Side-chain preferences of a nanobody designed against a MOR1-like protein

The target is a MOR1-like protein from fabids, or possibly one domain of it, with the sequence: MPRVLAGTNGPTDWNEALDIISFGSPEQSVEGMKVVCHELTQATNDPEGSAMDELIKDADRLVSCLANKVAKTFDFSLTGASSRSCKYVLNTLMQTFQNKRLAYAVKESTLDSLIIELLMWLLDERVPHMDDGSQLLKALNVLMLKILDNADRTSSFVVLINLLRPLDP

The starting binder is a nanobody (VHH) of 118 residues, numbered sequentially along the chain: QVQLQESGGGLVQAGGSLRLSCAASGTISSENDMGWYRQAPGKEREFVATISYFGLADYADSVKGRFTISRDNAKNTVYLQMNSLKPEDTAVYYCAVLSIYRPEDDYWGQGTQVTVSS

Backbone model:
């Protein structure tokens, strides 16, 4: 399978990338995720610069649009399509939550939505039967642990407590 | 700068197994996949497997189910476990650190010969 290079037929900056992640198809959003991963890496590799400070201001928007894209990529793969977009959205989230400063900046409501979404898919009996389903299950698990390790501890704890409470009818 | 050194190649009978290793010197960014490509005589270099920093793997159809890629980020090392080897797997295997933007930014190893006899 040939490697698809970022920036060839897609967004060229952060705002364009977030737009295509938010509004594009699962396949189109992959091009945005490549740009996001690159920008996160450049900011991480520049410890003297202010690039990470700027990304932190947008952390919640980034995670919100990625969280919404999880369901869309998994639904797309459940039709029998490739799991490629699933792998990209999970990988981008892992890249995001690898950085503790960025992870800490994500709001509790956004963490709640993301964690619920990931748990729903982790427990969904159809996922093991998807294209590369065992990898997807491992990735969901690894991502969940990374979120719990690196996100705001108080927010993470509140989300976990809410998951133990009975749902209102 | 990243330098890559492959090891583990050799001669094996069909049905056998080999494990390739590739150690990288220098820092590998978490955006970069590591991978294995191979080139048989008279053929173009072809994709074998990649693995992301976070462990998400992808394989060529011809090797899926027989080969397993893994990565040890603490050692900057990628591995390729090759089982159920066939004569068609005979090639020079190259380790790579793959750029997401431009192929000219990729890092490549020198290659290690794998020969599978009938």
């Amino acid at each position: 399978m040939p490697r698809v290079l970022a920036g060839t037929n897609g967004p060229t900056d952060w705002n364009e990338a977030l737009d295509i992640i938010s509004f594009g198809s699962p396949e189109q959003s992959v091009e945005g995720m490549k740009v996001v991963c690159h920008e996160l890496t450049q900011a991480t590799n520049d410890p003297e610069g202010s690039a990470m400070d700027e990304l932190i201001k947008d952390a919640d928007r980034l995670v919100s649009c990625l969280a919404n894209k999880v369901a869309k990529t998994f639904d797309f793969s459940l039709t029998g399509a490739s799991s490629r977009s699933c792998k990209y959205v999970l990988n981008t989230l892992m890249q995001t939550f690898q950085n503790k400063r960025l992870a800490y900046a994500v709001k509790e409501s956004t963490l709640d939505s993301l964690i619920i979404e990931l748990l729903m898919w982790l427990l969904d009996e159809r996922v093991p039967h998807m294209d590369d389903g065992s990898q997807l299950l491992k990735a969901l698990n690894v991502l969940m642990l990374k979120i719990l390790d690196n996100a705001d501890r108080t927010s993470s704890f509140v989300v976990l407590i809410n998951l133990l409470r009975p749902l209102d009818p | 700068q990243v330098q890559l050194q492959e090891s583990g190649g050799g001669l094996v009978q069909a049905g056998g197994s080999l494990r390739l290793s590739c150690a990288a010197s220098g820092t590998i960014s978490s955006e970069n996949d590591m991978g294995w490509y191979r080139q048989a005589p008279g053929k173009e270099r072809e994709f074998v497997a990649t693995i992301s920093y976070f462990g998400l793997a992808d394989y060529a159809d011809s090797v899926k189910g027989r080969f397993t890629i893994s990565r040890d980020n603490a050692k900057n090392t990628v591995y390729l476990q090759m089982n159920s080897l066939k004569p068609e797997d005979t090639a020079v295997y190259y380790c790579a650190v793959l750029s997401i933007y431009r192929p000219e930014d990729d890092y490549w190893g020198q290659g290690t010969q794998v020969t599978v006899s009938s």

The site is largely helical. On the target it takes in one stretch from K34 to N45, another from R84 to Q98, and Q135, A139 and K146, together with the N-terminal residues and a loop bearing D131 and D132. In the starting design, CDR1 hydrogen-bonds to the target's H38, T41 and Q95, CDR2 lies against the surface formed by K87, N91, M94 and their neighbours, and CDR3 reaches the target's N-terminus. All structures and binding outcomes described here are computed predictions, not measurements. Each candidate carries one mutation in the binder and is compared with the parent, the best design up to that point.

The first candidate, Y101Q, replaces a CDR3 tyrosine that packs against the target's A6 and H38. In this variant, predicted recognition of the target is poorer. Glutamine still meets H38 but loses A6, and the binder shifts, giving up the hydrogen bond from S30 to target Q95 and the contact of P103 with target L5. The broad aromatic ring probably helps to seat the loop in a way a slim, flexible amide cannot. The tyrosine stays.

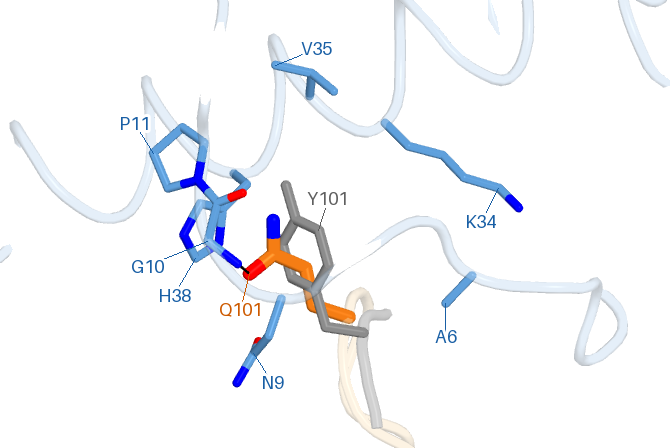
Y101Q near target residues A6, V35 and H38, with the old side chain in gray, the new one in orange and the target's residues in blue. Each close-up shows one of several predicted models, with close polar atoms joined by dashes; the text goes by what most predictions agree on, which may be fewer bonds.

Also in CDR3, S99N changes a serine whose backbone hydrogen-bonds to the target's R3. Scored against the target, the variant shows a predicted gain in affinity. The asparagine itself only grazes R3, but the binder's Y37 now packs against that arginine, and its Y101 against target V35. The benefit therefore seems indirect, perhaps arising from a loop shape that presents other side chains better. This design becomes the parent.

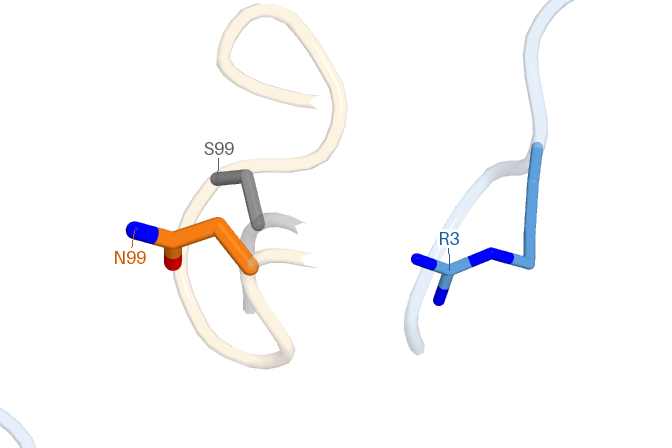
S99N beside the target's R3.

D33E lengthens an acidic CDR1 residue that has no stable contact with the target. With this mutation, the binder is expected to bind just about as before. Glutamate finds no partner either, and an extra methylene that preserves the charge presumably matters little here. The parent is unchanged.

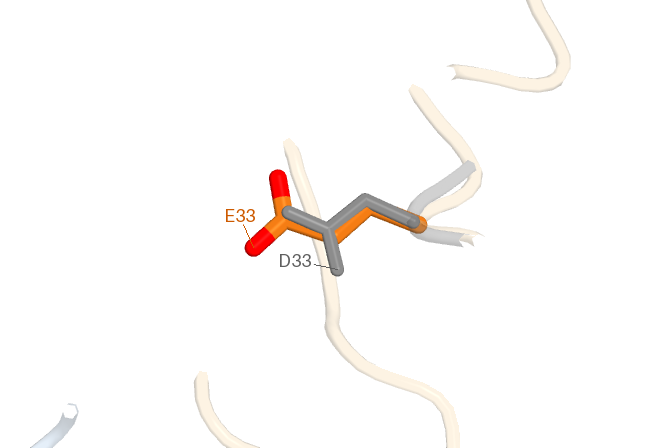
D33E, with no target residue close enough to be drawn.

P103Y exchanges a CDR3 proline that, in the current parent, rests against the target's R3 and L5. Modelled recognition of the target is poorer. The tyrosine makes no lasting contact, Y101 leaves target V35, and the salt bridge between D106 and target R3 disappears. Proline restricts the backbone as well as offering a compact nonpolar surface, so its removal may disturb neighbouring parts of the loop. The mutation is dropped.

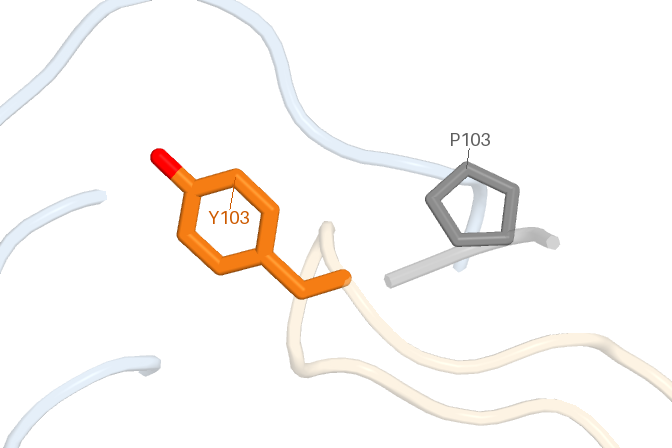
P103Y, with the parent laid onto the candidate's pose and no target residue close enough to be drawn.

The candidate D106Y alters the CDR3 aspartate that forms that salt bridge with the target's R3. The result is a large loss in predicted affinity. No reliable binding arrangement emerges, so the tyrosine's contacts cannot be described. A neutral ring cannot replace a carboxylate as the counter-charge to arginine, and the ion pair is plausibly an anchor for the target's N-terminus. D106 is retained.

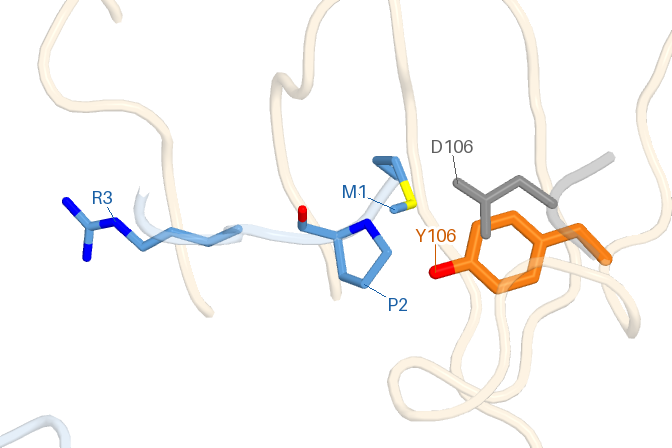
D106Y near the target's M1, P2 and R3.

In CDR2, L56E replaces a leucine packed against the target's K87, N91 and A139. With L56E, the binder may well bind far less avidly, and the prediction settles on no dependable complex. The nearby lysine might seem to invite an acid, but lysine also has a long hydrocarbon stem that can pack with leucine. The likely costs are the loss of nonpolar contact and the partial burial of a charge. Leucine is kept.

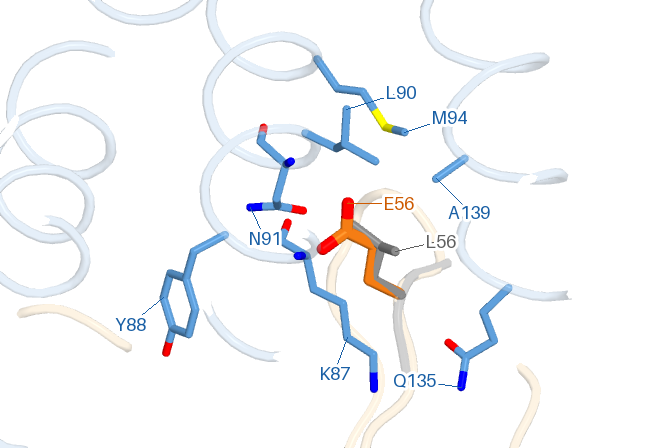
L56E, laid onto the parent's pose, among target residues including K87, N91 and A139.

F54I changes the CDR2 phenylalanine that lies across the target's M94, Q95, Q98 and K146. In this variant, computed recognition of the target is much poorer, and the binder cannot be placed with confidence. Isoleucine is hydrophobic too, but it is shorter and branches close to the backbone. This patch appears to require the reach and flat face of a ring, so the parent stands.

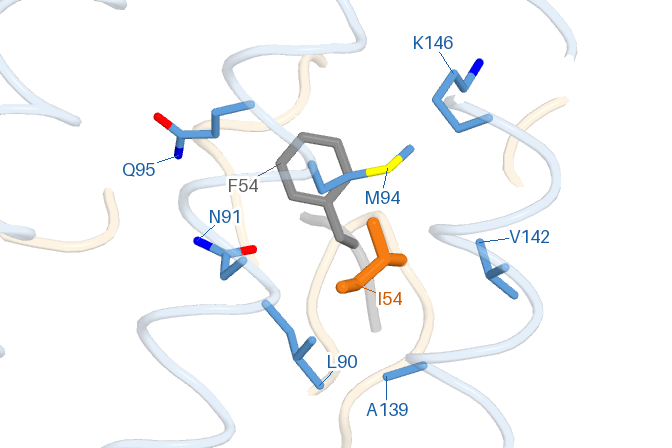
F54I near the target's M94, Q95 and K146.

D58E extends a CDR2 aspartate that, in this parent, forms a salt bridge with the target's K87 while sitting near the like charge of target D132. The variant is predicted to gain affinity. Glutamate preserves the salt bridge and also packs against K87, although it remains close to D132. Its additional methylene probably lets it lie along the lysine while still pairing with its charge. The mutation joins S99N in the new parent.

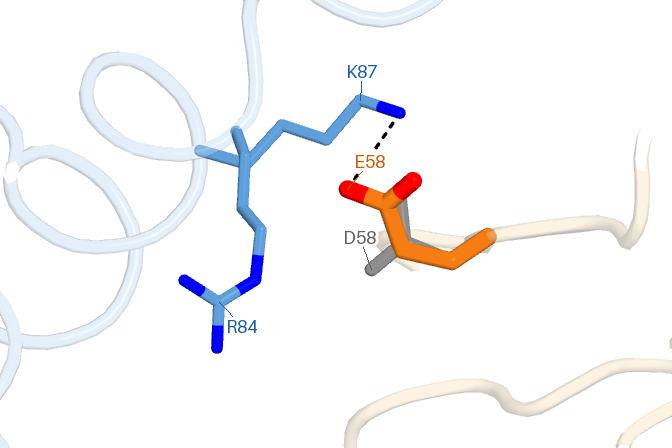
D58E near the target's R84 and K87.

E104D shortens an acidic CDR3 residue with no persistent target contact. With E104D, the binder is expected to bind less avidly. The aspartate does not engage the target either, so the contacts leave this result unexplained, though an effect on the loop's own conformation is possible. Glutamate remains.

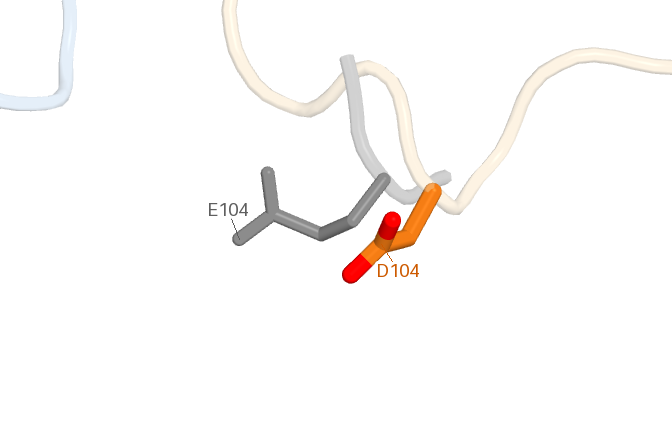
E104D, with no target residue near enough to be shown.

A57P replaces a CDR2 alanine whose backbone hydrogen-bonds to the target's K87 and Q135. Predicted recognition of the target is far poorer. The bond to K87 survives, but the proline merely packs against Q135. Proline has no backbone amide hydrogen to donate and allows only a narrow range of backbone angles, either of which could account for the lost bond and the heavy penalty. The candidate is set aside.

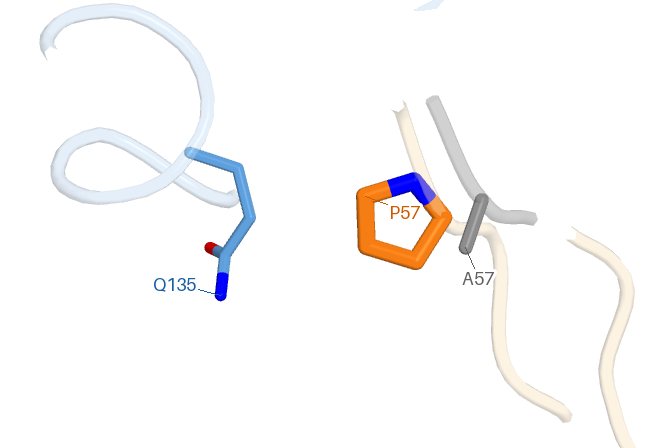
A57P beside the target's Q135.

N99Q lengthens the asparagine introduced earlier, whose backbone hydrogen-bonds to the target's R3 in the present parent. Scored against the target, this variant has lower computed affinity. Glutamine holds no steady contact, and CDR1 loses the hydrogen bonds from S30 to target Q95 and from E31 to target H38. Since asparagine does better than both the smaller serine and the longer glutamine, its particular size and shape may set how the binder sits. N99 stays.

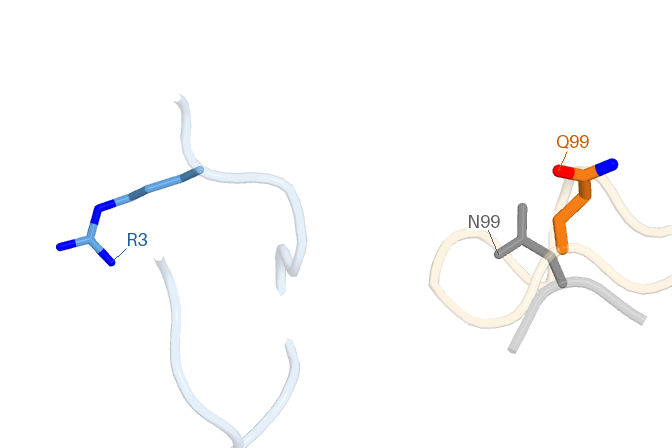
N99Q beside the target's R3.

P103V returns to the CDR3 proline, which in this parent packs against the target's L5. With valine there, the modelled binder binds less avidly. The L5 contact persists and Y101 even gains one with target A6, so lost packing is no obvious explanation. Together with the tyrosine result, this suggests that proline's hold on the backbone is what matters, and it is retained.

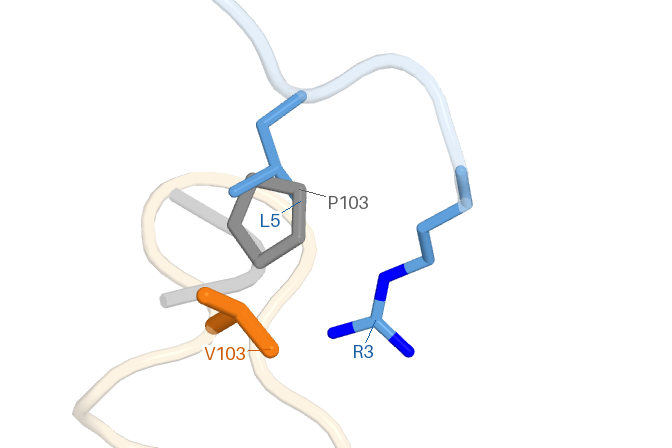
P103V near the target's R3 and L5.

In CDR1, S30D replaces a serine that hydrogen-bonds to the target's Q95. In this variant, recognition is predicted to be poorer. Aspartate touches Q95 but no longer bonds to it. A hydroxyl can both donate and accept a hydrogen bond, whereas a carboxylate only accepts and is harder to strip of water, which may make it a poor fit here. The serine is kept.

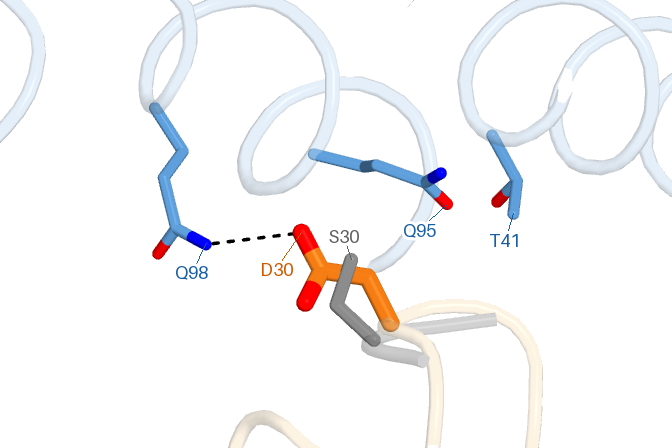
S30D near the target's T41, Q95 and Q98.

Y59S removes the ring of a CDR2 tyrosine that only brushes the target's Q135. The variant shows essentially no change in predicted affinity. Serine makes no regular contact with the target, and the tyrosine's marginal one apparently contributes little. With nothing gained, the parent carries on as it is.

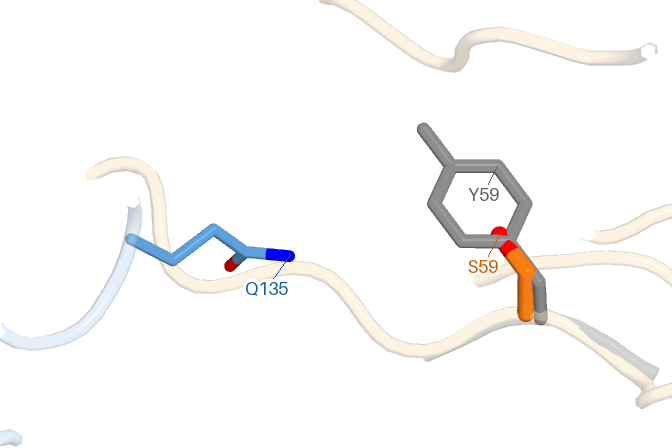
Y59S near the target's Q135.

I100P changes a CDR3 isoleucine that by now packs against the target's K34. With I100P, the binder may well bind the target more avidly, according to the prediction. Proline packs against the same lysine, so no new partner explains the improvement. Its ring may hold the loop near the bound conformation, lowering the cost of ordering it while keeping a nonpolar contact. This candidate becomes the parent, carrying S99N and D58E with it.

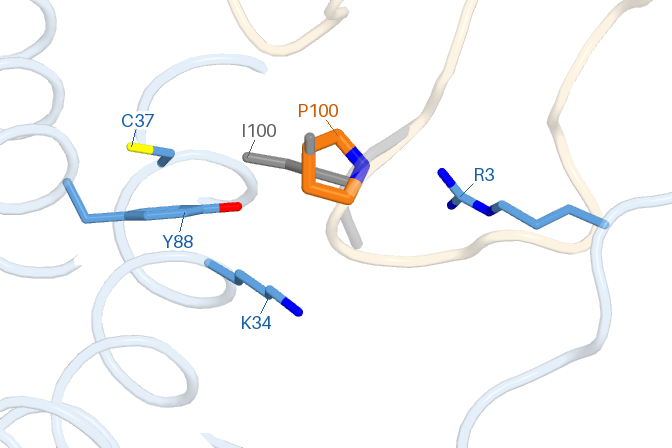
I100P near the target's R3, K34, C37 and Y88.

F54Y adds a hydroxyl to the CDR2 ring that packs against the target's M94, Q95, Q98 and K146. Modelled recognition of the target is poorer. Tyrosine keeps M94 and Q95 but loses Q98 and K146, while elsewhere the binder's D106 gains packing against target R3. The penalty is milder than with isoleucine, consistent with a patch that needs an aromatic ring but poorly accommodates a polar tip. Phenylalanine stays.

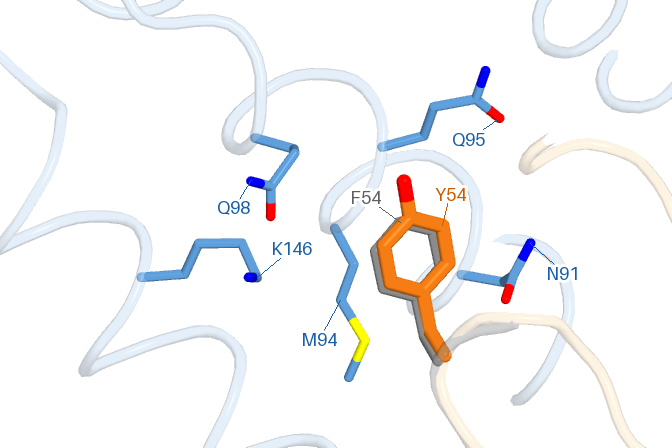
F54Y among the target's N91, M94, Q95, Q98 and K146.

L98F enlarges a CDR3 leucine that packs against the target's R3. This variant suffers a large loss in computed affinity. Phenylalanine still packs against R3, so the contacts alone do not account for the drop. Although aromatic rings often stack well with arginine, a bulkier, stiffer side chain may crowd the base of this loop. The mutation is not adopted.

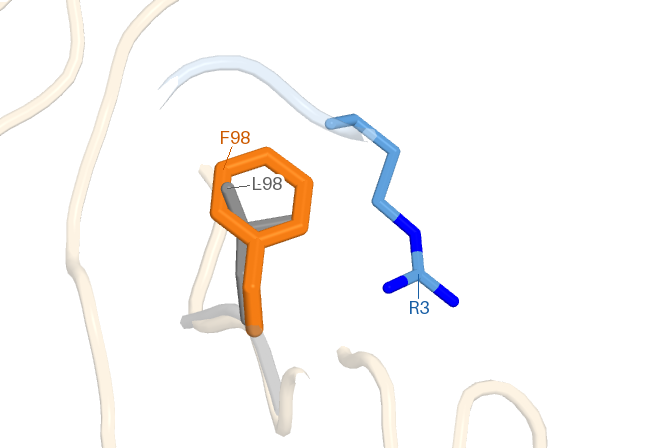
L98F beside the target's R3.

The best design overall combines D58E, S99N and I100P. It is predicted to bind far better than the starting nanobody, with a confidently modelled interface, and has the sequence: QVQLQESGGGLVQAGGSLRLSCAASGTISSENDMGWYRQAPGKEREFVATISYFGLAEYADSVKGRFTISRDNAKNTVYLQMNSLKPEDTAVYYCAVLNPYRPEDDYWGQGTQVTVSS

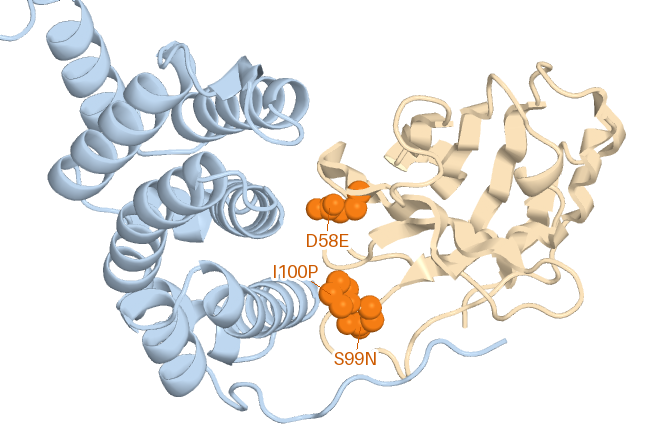
The whole final complex, with the target in pale blue, the binder in pale orange and the side chains that differ from the start as orange spheres.

Against the target's helices, the predictions favor a closely fitted CDR2. They call for phenylalanine at 54 over target M94, Q95, Q98 and K146, a nonpolar leucine at 56 against target K87, N91 and A139, and a residue at 57 whose backbone can bond to target K87 and Q135. At 58, glutamate is preferred to aspartate as the partner of target K87. In CDR1, the small hydroxyl of S30 suits target Q95. The binder's E31, S52 and K64 also contact the target, at H38 and T41, at N91, and at D131 and D132 respectively, but their importance is untested.

Around the target's N-terminus and its K34 to H38 stretch, the predictions favor a CDR3 with aspartate at 106 and leucine at 98 to hold target R3, tyrosine at 101 against target V35 and H38, and asparagine at 99 with prolines at 100 and 103, probably to shape the loop. The changes they most strongly disfavor are losing the ring at 54, placing an acid at 56 or a proline at 57, and putting an aromatic residue at 98 or 106. Positions 33 and 59 tolerate the substitutions tried, but the preference for glutamate at 104 cautions that a residue away from the target is not necessarily free to change.